The target is a cupin type-2 domain-containing protein from Pseudonocardia, and the sequence used here may cover just one domain of it. The binding site spans several beta strands and the loops around them, mixing aromatic side chains and prolines with polar and charged groups.

Target sequence: MRVVNLSAAEAFESPGHSGVAPRWVQGGPRTPVDRFTVVLSHYEPGGQAEPAAQPAETVYVILSGRLTFESEGDRVPAGPRDTVHFAKGEVRSVTNEGDGPADMLVIRATS

The starting design is a 78-residue minibinder with four helices: HRFSEEEEVLMQQPILFLFNFGNPDAIKRHFRKLRAKAGPSAARIISVFLENFDELFGRVLEGASFREVLELFRRLVR

A model of the two together, with the target as the first chain:
């Protein structure tokens, strides 16, 4: 059993993101996992993830604030307790269009 | 052949990025920047990753697991 406090989670830099502060919750180099990683992503107002194909099946869980997800011409806002799913290879972008910060968990498969 | 705990941590990070980010050019650019600031051991590991990027990324695209790609990378670092 391993518990990670989100405030103590190990920070790293996200390529292809601006105004986004990610942390390894589970599945970072010091928190090994078998089948999926969990990242906490903090989005400042105007924070953005560029359009990119998902390298693995991905689930986003919104913890606070609001984030706008775009894929295949669909543009969908998500708020706390919403979940967003993408299959491997789906192209998505994410933007914090609000005036306050947003936090979400990013869960990705490792196989 | 045995790696130190620090080396094991250093080898995992670039492979985790292959599974967490979909833009190969952004990943490569990121690790080139990290290499420029790294000590000799980390810089060597990053260089092996960048030199073998197409093979490693190709394995991820073909559906290889994190453990399979990491083990391949470990062999390349040796």
């Amino acid at each position: 059993m391993r518990v990670v406090n989100l405030s103590a989670a190990e920070a790293f830099e996200s390529p292809g993101h601006s105004g986004v502060a990610p942390r390894w919750v589970q599945g970072g180099p010091r928190t090994p996992v078998d089948r999926f990683t969990v990242v906490l992503s903090h989005y400042e107002p105007g924070g953005q993830a560029e359009p990119a194909a998902q390298p693995a099946e991905t689930v986003y869980v919104i913890l606070s604030g609001r984030l706008t997800f775009e894929s295949e011409g669909d543009r969908v806002p998500a708020g706390p307790r919403d979940t967003v799913h993408f299959a491997k290879g789906e192209v998505r972008s994410v933007t914090n269009e609000g005036d306050g910060p947003a936090d979400m968990l990013v869960i990705r498969a490792t196989s | 052949h045995r790696f130190s705990e620090e080396e094991e941590v250093l080898m995992q990070q670039p492979i985790l990025f292959l599974f967490n980010f979909g833009n190969p050019d952004a990943i490569k650019r990121h690790f080139r920047k990290l290499r420029a600031k790294a000590g000799p051991s980390a810089a060597r590991i990053i260089s092996v990753f960048l030199e073998n990027f197409d093979e490693l990324f190709g394995r991820v695209l073909e559906g290889a697991s994190f453990r399979e790609v990491l083990e391949l990378f470990r062999r390349l670092v040796r």

All structures and effects on binding described here are computed, and none has been tested by experiment.

The binder's first helix runs past target residues P29, R30 and W24 and reaches T37 and R108. The end of that helix, the following loop and the second helix meet the target loop from F12 to H17. The third and fourth helices approach the target's K88 and T110. Each mutant is made from the best design so far, the parent sequence, and compared with it. Substitutions always refer to the binder.

We begin with F21H. Binder F21, in the loop after the first helix, rests against the target's F12, S14, P15 and H17. If you make this substitution, predicted binding goes down sharply. The model cannot place the mutant on the target with confidence, so there are no new contacts to inspect. Histidine is smaller and more polar than phenylalanine, and probably makes a poorer partner for the target's phenylalanine and proline rings.

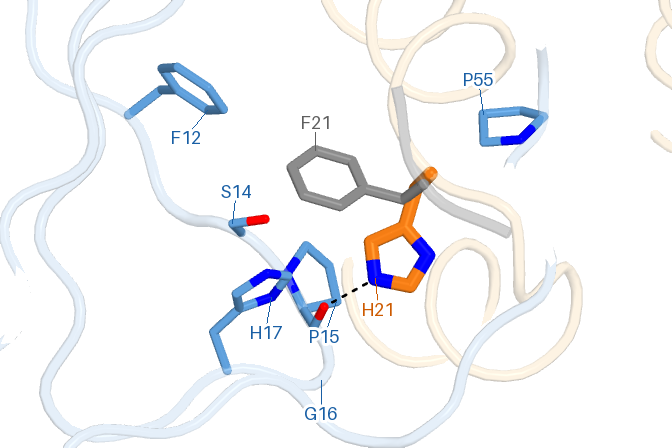
F21H beside target F12, S14, P15 and H17, with the old side chain in gray, the new one in orange and target residues in blue. Each close-up shows one of several predicted models, with close polar atoms joined by dashes; the text follows the consensus of the predictions, so the two can differ.

The next mutant combines V9F and N20Q in the first helix. Binder V9 touches target P29 and R30, while N20 lies against W24 and hydrogen bonds to T37 and, through a backbone interaction, to R108. Computed affinity increases, and this becomes the parent sequence. F9 keeps the same partners as valine, and Q20 preserves the old contacts while adding a hydrogen bond to target R108. Glutamine's extra methylene may help its amide reach, though the gain cannot be assigned to either substitution alone.

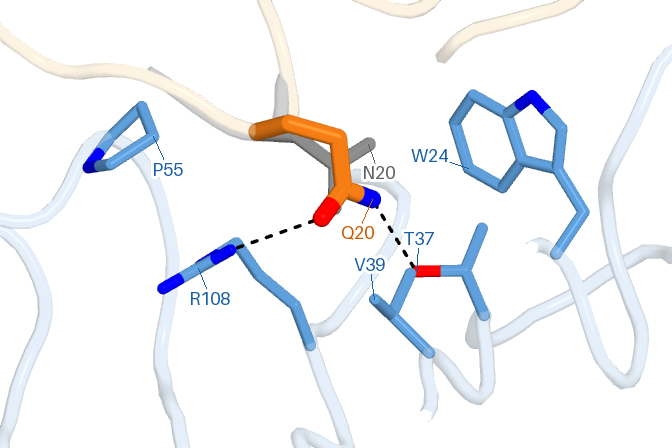
N20Q among target W24, T37, V39 and R108.

F17L, L18V, F21M and A64H come together. Binder F17 sits against target F12 and P15, next to F21 on the same target loop. L18 only grazes target P55, and A64, in the loop before the last helix, brushes T110 and S111. The substitutions are predicted to reduce affinity greatly, and no reliable complex emerges. Removing two neighboring aromatic rings is a plausible cause, although the other changes may contribute.

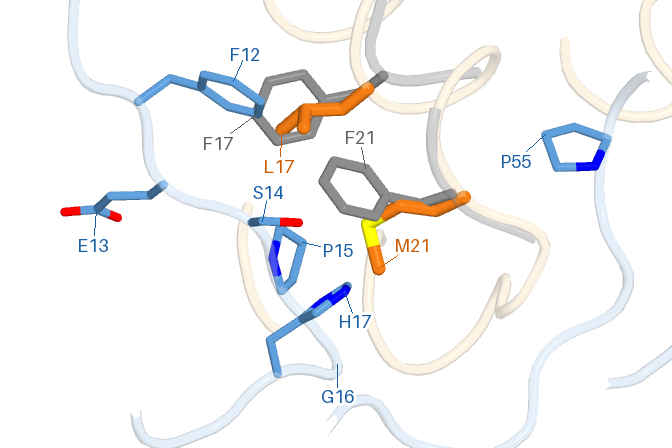
F21M and F17L beside target F12, S14, P15 and H17.

R67Y changes a fourth-helix arginine that forms a salt bridge with target D34. In the model it appears highly detrimental to binding, leaving the binder's position uncertain. Tyrosine cannot supply a positive charge to pair with aspartate, which may be part of the explanation.

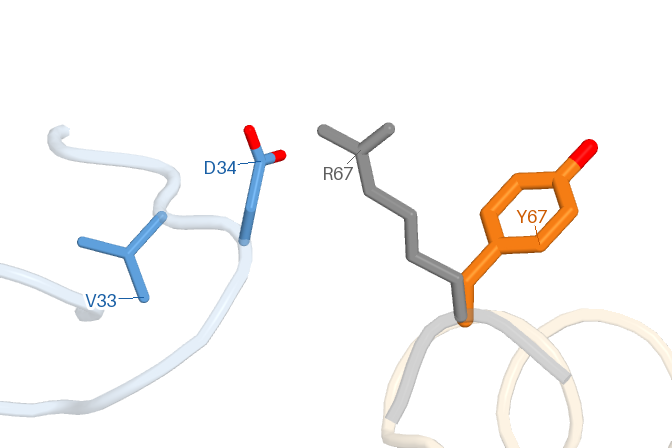
R67Y near target V33 and D34.

F17Y adds a hydroxyl to the first-helix ring that contacts target F12 and P15. The modeled interface is plausibly more stable, and the substitution is carried forward. Y17 keeps both contacts, also touches target E13, and hydrogen bonds to that residue's backbone. Tyrosine seems to suit a spot where a nonpolar surface lies right beside an available backbone polar group.

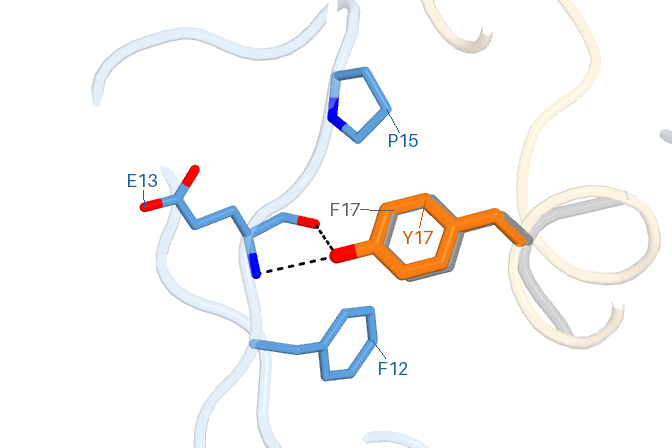
F17Y with target F12, E13 and P15.

L16A and Q20F alter neighboring turns of the first helix. Binder L16 covers target W24, G28 and P29, and Q20 touches W24 while bonding to T37 and R108. From what the model says, the pair likely diminishes binding severely, and it yields no trustworthy arrangement. Alanine gives up most of leucine's nonpolar surface, and a phenyl ring cannot replace an amide's hydrogen bonds. Either loss could be responsible.

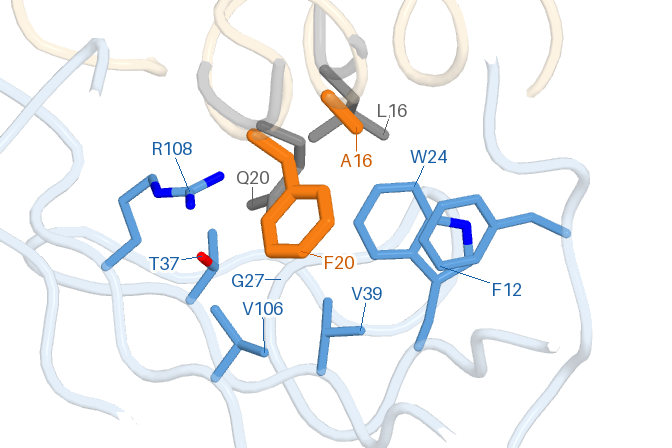
Q20F and L16A near target W24, G27, T37 and R108.

H30M replaces a second-helix histidine that leans on target E13 and P15. With this substitution, expected binding goes down. M30 touches the same residues, while binder N23 loses its packing against target E50. The local contacts do little to explain the decline, though a polar ring may suit the neighboring glutamate better than methionine does.

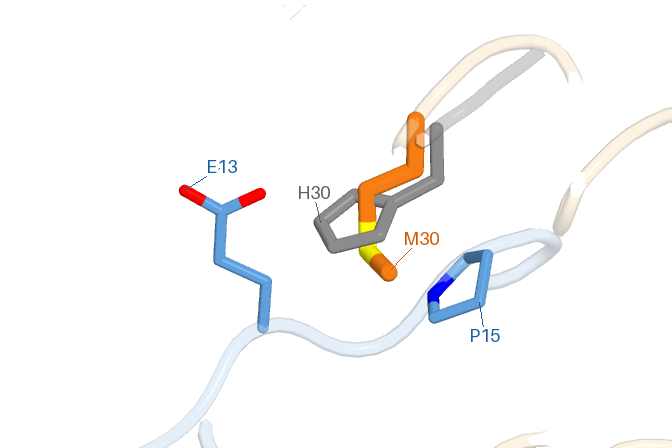
H30M next to target E13 and P15.

Y17M replaces the tyrosine that rests on target F12, E13 and P15 and bonds to the E13 backbone. Predicted affinity falls far below that of the parent sequence. M17 touches target F12 and W24 but leaves E13 and P15, and binder N23 again loses its packing on target E50. Phenylalanine reached P15 without any hydroxyl, so the flat ring probably matters here as well as the hydrogen bond.

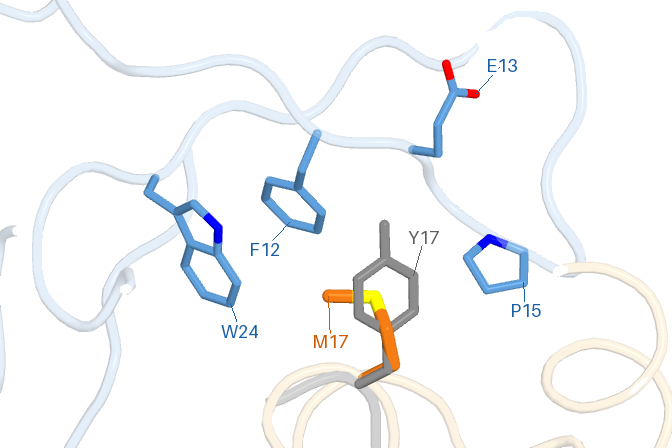
Y17M among target F12, E13, P15 and W24.

The next mutant carries F9E, F21I, G63Q and A64Q. Binder F9 contacts target P29 and R30, and F21 lies on the target's F12 to H17 loop. The binder loop residues G63 and A64 lightly touch target S111, as well as K88 and T110 respectively. The set is computed to reduce affinity drastically, with no dependable placement of the binder. Isoleucine may be a poor substitute for the ring at 21, but a new charge at 9 and the loss of a flexible glycine are also candidates.

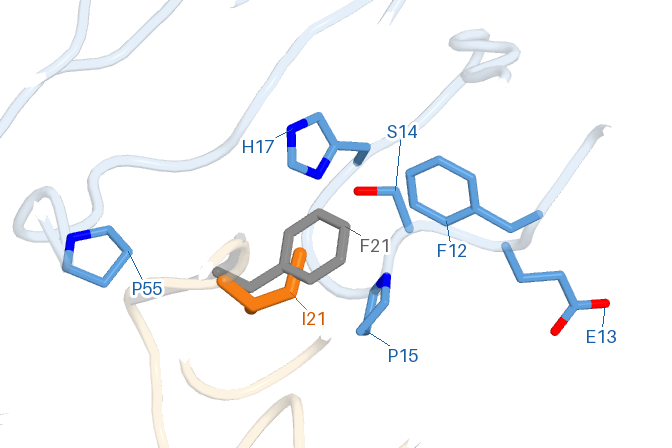
F21I beside target F12, S14, P15 and H17.

N23H changes the loop asparagine that touches and hydrogen bonds to target E50. The substitution appears detrimental to predicted binding. H23 only skims target E50, P51 and A52, and the hydrogen bond is gone. A compact amide probably meets the glutamate more easily than a bulkier ring can.

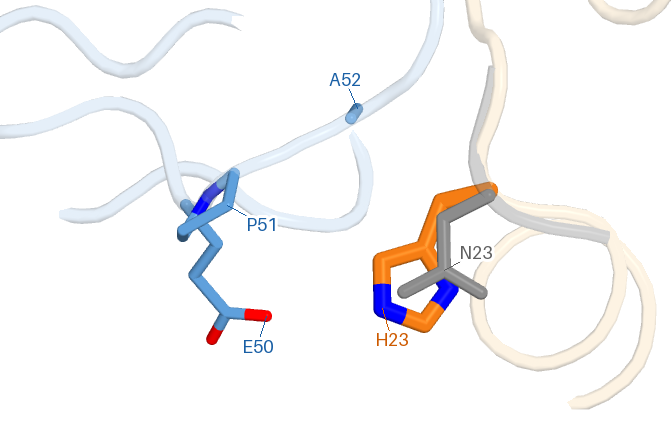
N23H near target E50, P51 and A52.

Q13E puts a negative charge on a first-helix residue that makes only glancing contact with target P29. The computed interface is plausibly more stable, and this mutant becomes the parent sequence. Binder E13 has no persistent contact with the target, so the contacts do not explain the gain. A longer-range electrostatic effect or a change within the helix is possible.

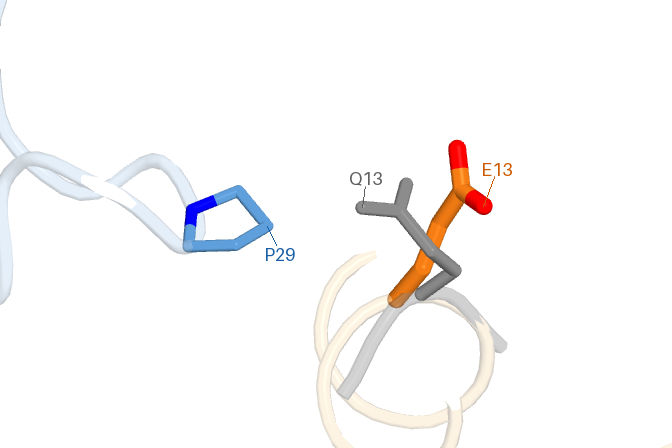
Q13E near target P29.

F19N and F21V replace two binder phenylalanines, the first lying against target T110 and the second against F12, S14, P15 and H17. According to the model, they likely diminish binding a great deal. N19 hydrogen bonds to the backbone of target A109, V21 keeps only P15, and binder F66 loses its backbone hydrogen bond with target T110. The new polar contact apparently cannot make up for so much lost packing.

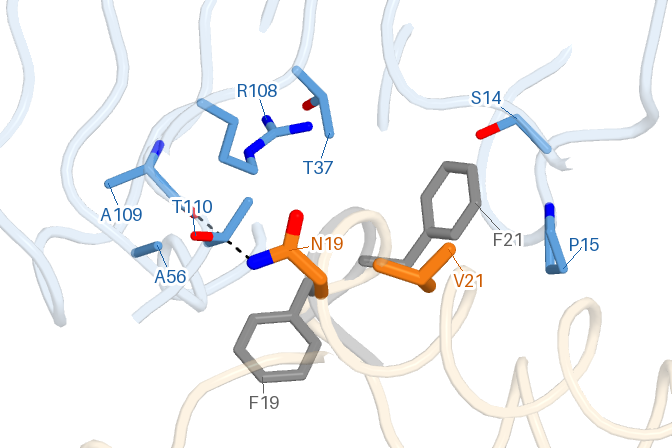
F19N and F21V with target S14, P15, A109 and T110.

F21Y changes that same loop-binding ring, together with A64M at the binder's light contact with target T110 and S111. If you make both, predicted binding stays about where it was, and the parent sequence is retained. Y21 preserves the ring's contacts and hydrogen bonds to target S14, while M64 remains peripheral. Binder F66 also gains packing on target T110, and R67 bonds to the backbone of target V33. Tyrosine thus seems tolerated at 21, but extra contacts do not guarantee a better design.

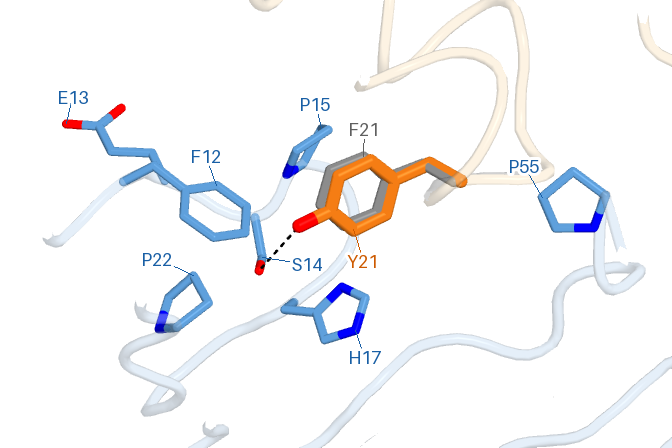
F21Y beside target F12, S14, P15 and H17.

F19L on its own changes the ring that meets target T110 near the end of the first helix. Modeled affinity decreases steeply. L19 makes only faint contact with target P55, R108 and T110. Leucine is still hydrophobic, so size and shape are the likely issue, which also fits the result for the mutant containing asparagine here.

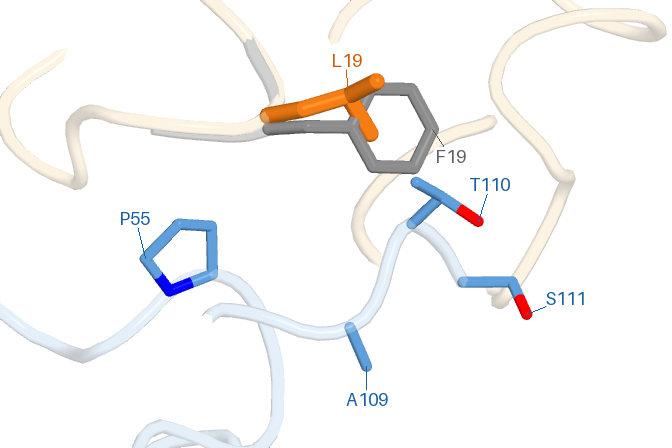
F19L near target P55, A109, T110 and S111.

A64S and F66L sit around the start of the fourth helix. Binder A64 brushes target T110 and S111, and F66 forms a backbone-to-backbone hydrogen bond with T110. The pair is predicted to enhance affinity, and both are kept. S64 remains a light contact, while L66 retains the hydrogen bond and also packs against target T110. Leucine may fit this edge more comfortably, though serine could be helping the binder's loop.

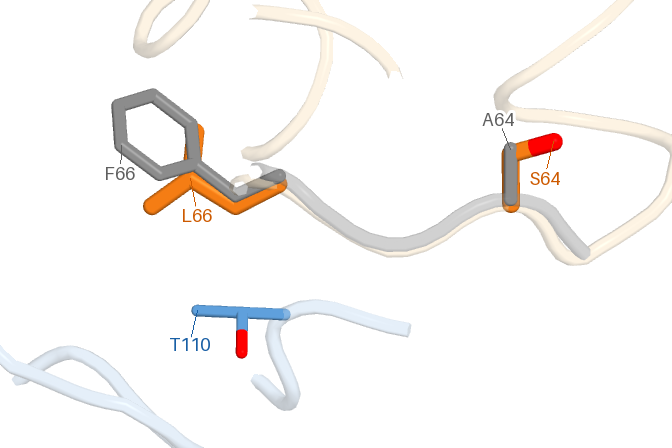
F66L and A64S next to target T110.

Q12L, L18R, F21Y and N23G are made at once. Binder Q12 touches target P29, L18 grazes P55, and F21 covers the F12 to H17 loop. In this parent sequence, N23 only just reaches target E50 and A52. The combination appears very detrimental to computed binding, and the model finds no convincing complex. Since Y21 was tolerated earlier, suspicion falls more on the others, such as a charge replacing leucine at 18 or a glycine loosening the loop at 23.

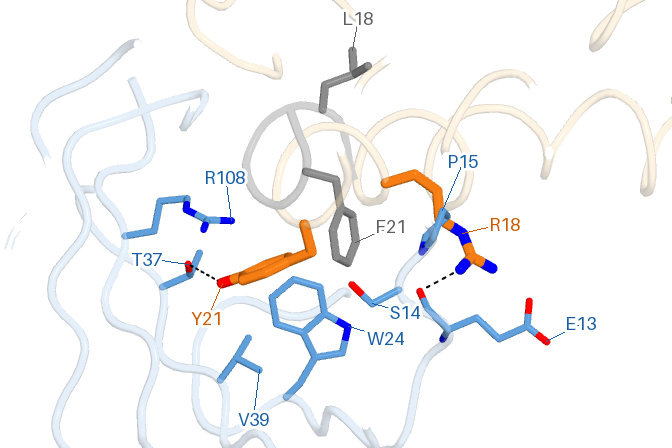
F21Y and L18R with target S14, P15, W24 and R108.

Another mutant combines F9V, Q12R, P14L and E62S. Binder F9 contacts target P29 and R30, Q12 contacts P29, P14 has no lasting target contact, and E62 in the third helix brushes K88. The predicted interface is plausibly more stable, and all four are carried forward. V9 now touches only R30, R12 keeps P29, and L14 and S62 remain marginal.

Elsewhere, binder E6 gains a salt bridge with target R30, binder E13 settles against target P29, and binder L61 packs on target P55, while binder H30 loses a hydrogen bond to target E13. Replacing a proline may let the first helix sit differently, but no substitution is tested alone. The return to valine suggests that position 9 does not need a ring.

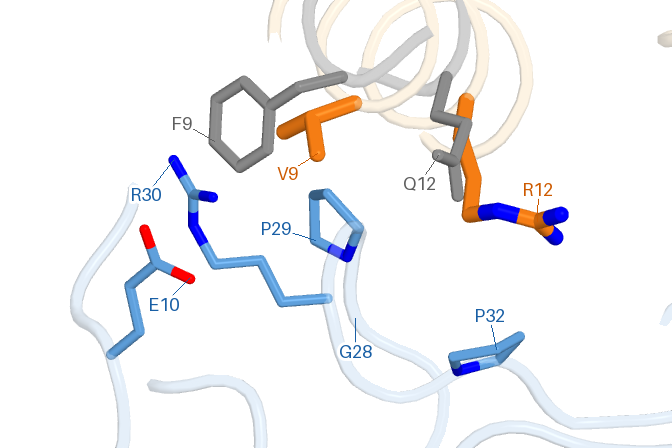
F9V and Q12R near target G28, P29, R30 and P32.

R12G, L16I, L61M and L66V are spread across three helices. Binder R12 touches target P29, and L16 covers W24, G28 and P29. L61 packs on target P55 with a backbone hydrogen bond to K88, and L66 both touches and bonds to T110. From what the model says, the set likely diminishes binding substantially. I16 and V66 keep their partners, but G12 loses P29 and M61 loses P55. The salt bridge from binder E6 to target R30 disappears, as does the packing of binder N23 on target E50. Glycine and beta-branched residues favor helices less than the residues they replace, which may compound these losses.

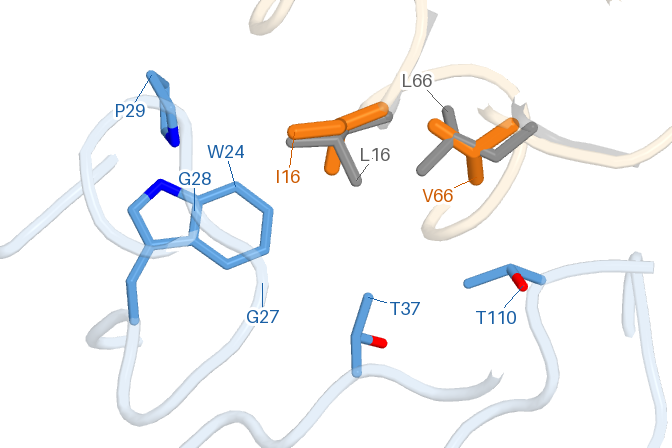
L16I and L66V with target W24, G28, P29 and T110.

The best design overall is therefore the mutant made with F9V, Q12R, P14L and E62S. It has a confidently modeled interface and is predicted to bind far better than the starting design, from which it differs by Q12R, Q13E, P14L, F17Y, N20Q, E62S, A64S and F66L.

Final sequence: HRFSEEEEVLMRELILYLFQFGNPDAIKRHFRKLRAKAGPSAARIISVFLENFDELFGRVLSGSSLREVLELFRRLVR

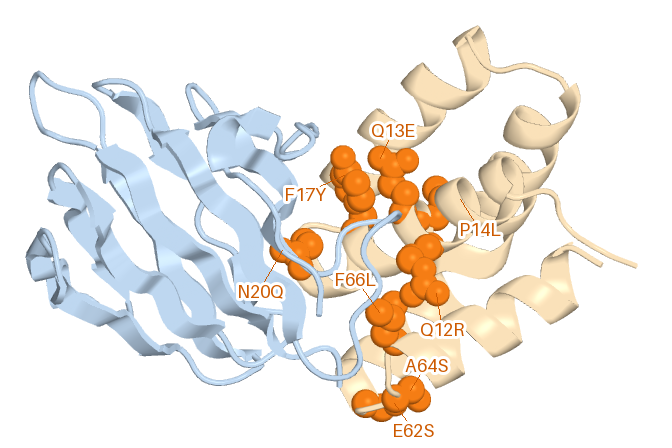
The whole final complex, with the target in pale blue, the binder in pale orange and side chains that differ from the start as orange spheres.

For this target, the predictions favor aromatic rings at binder positions 17, 19 and 21. Tyrosine at 17 covers target F12 and P15 and bonds to the E13 backbone, phenylalanine at 19 meets T110, and phenylalanine at 21, with tyrosine apparently tolerated, lies along the F12 to H17 loop. Polar side chains fit around these rings: glutamine at 20 for target T37 and R108, asparagine at 23 for E50, and histidine at 30 beside E13 and P15.

With less certainty, because they were changed only in combination, the predictions favor leucine at 16 over the target's W24 and P29, and leucines at 61 and 66 against P55 and T110, with backbone hydrogen bonds to K88 and T110. Binder positions 6, 9, 12 and 13 line the target's P29 and R30, where the best design uses glutamate, valine, arginine and glutamate. Arginine at 67 is worth keeping, even though its salt bridge is not among the final contacts. Above all, the predictions argue against trading the three rings for smaller or more flexible side chains, even hydrophobic ones, and against replacing the polar side chains at 23 and 30 with ones that merely occupy the same place.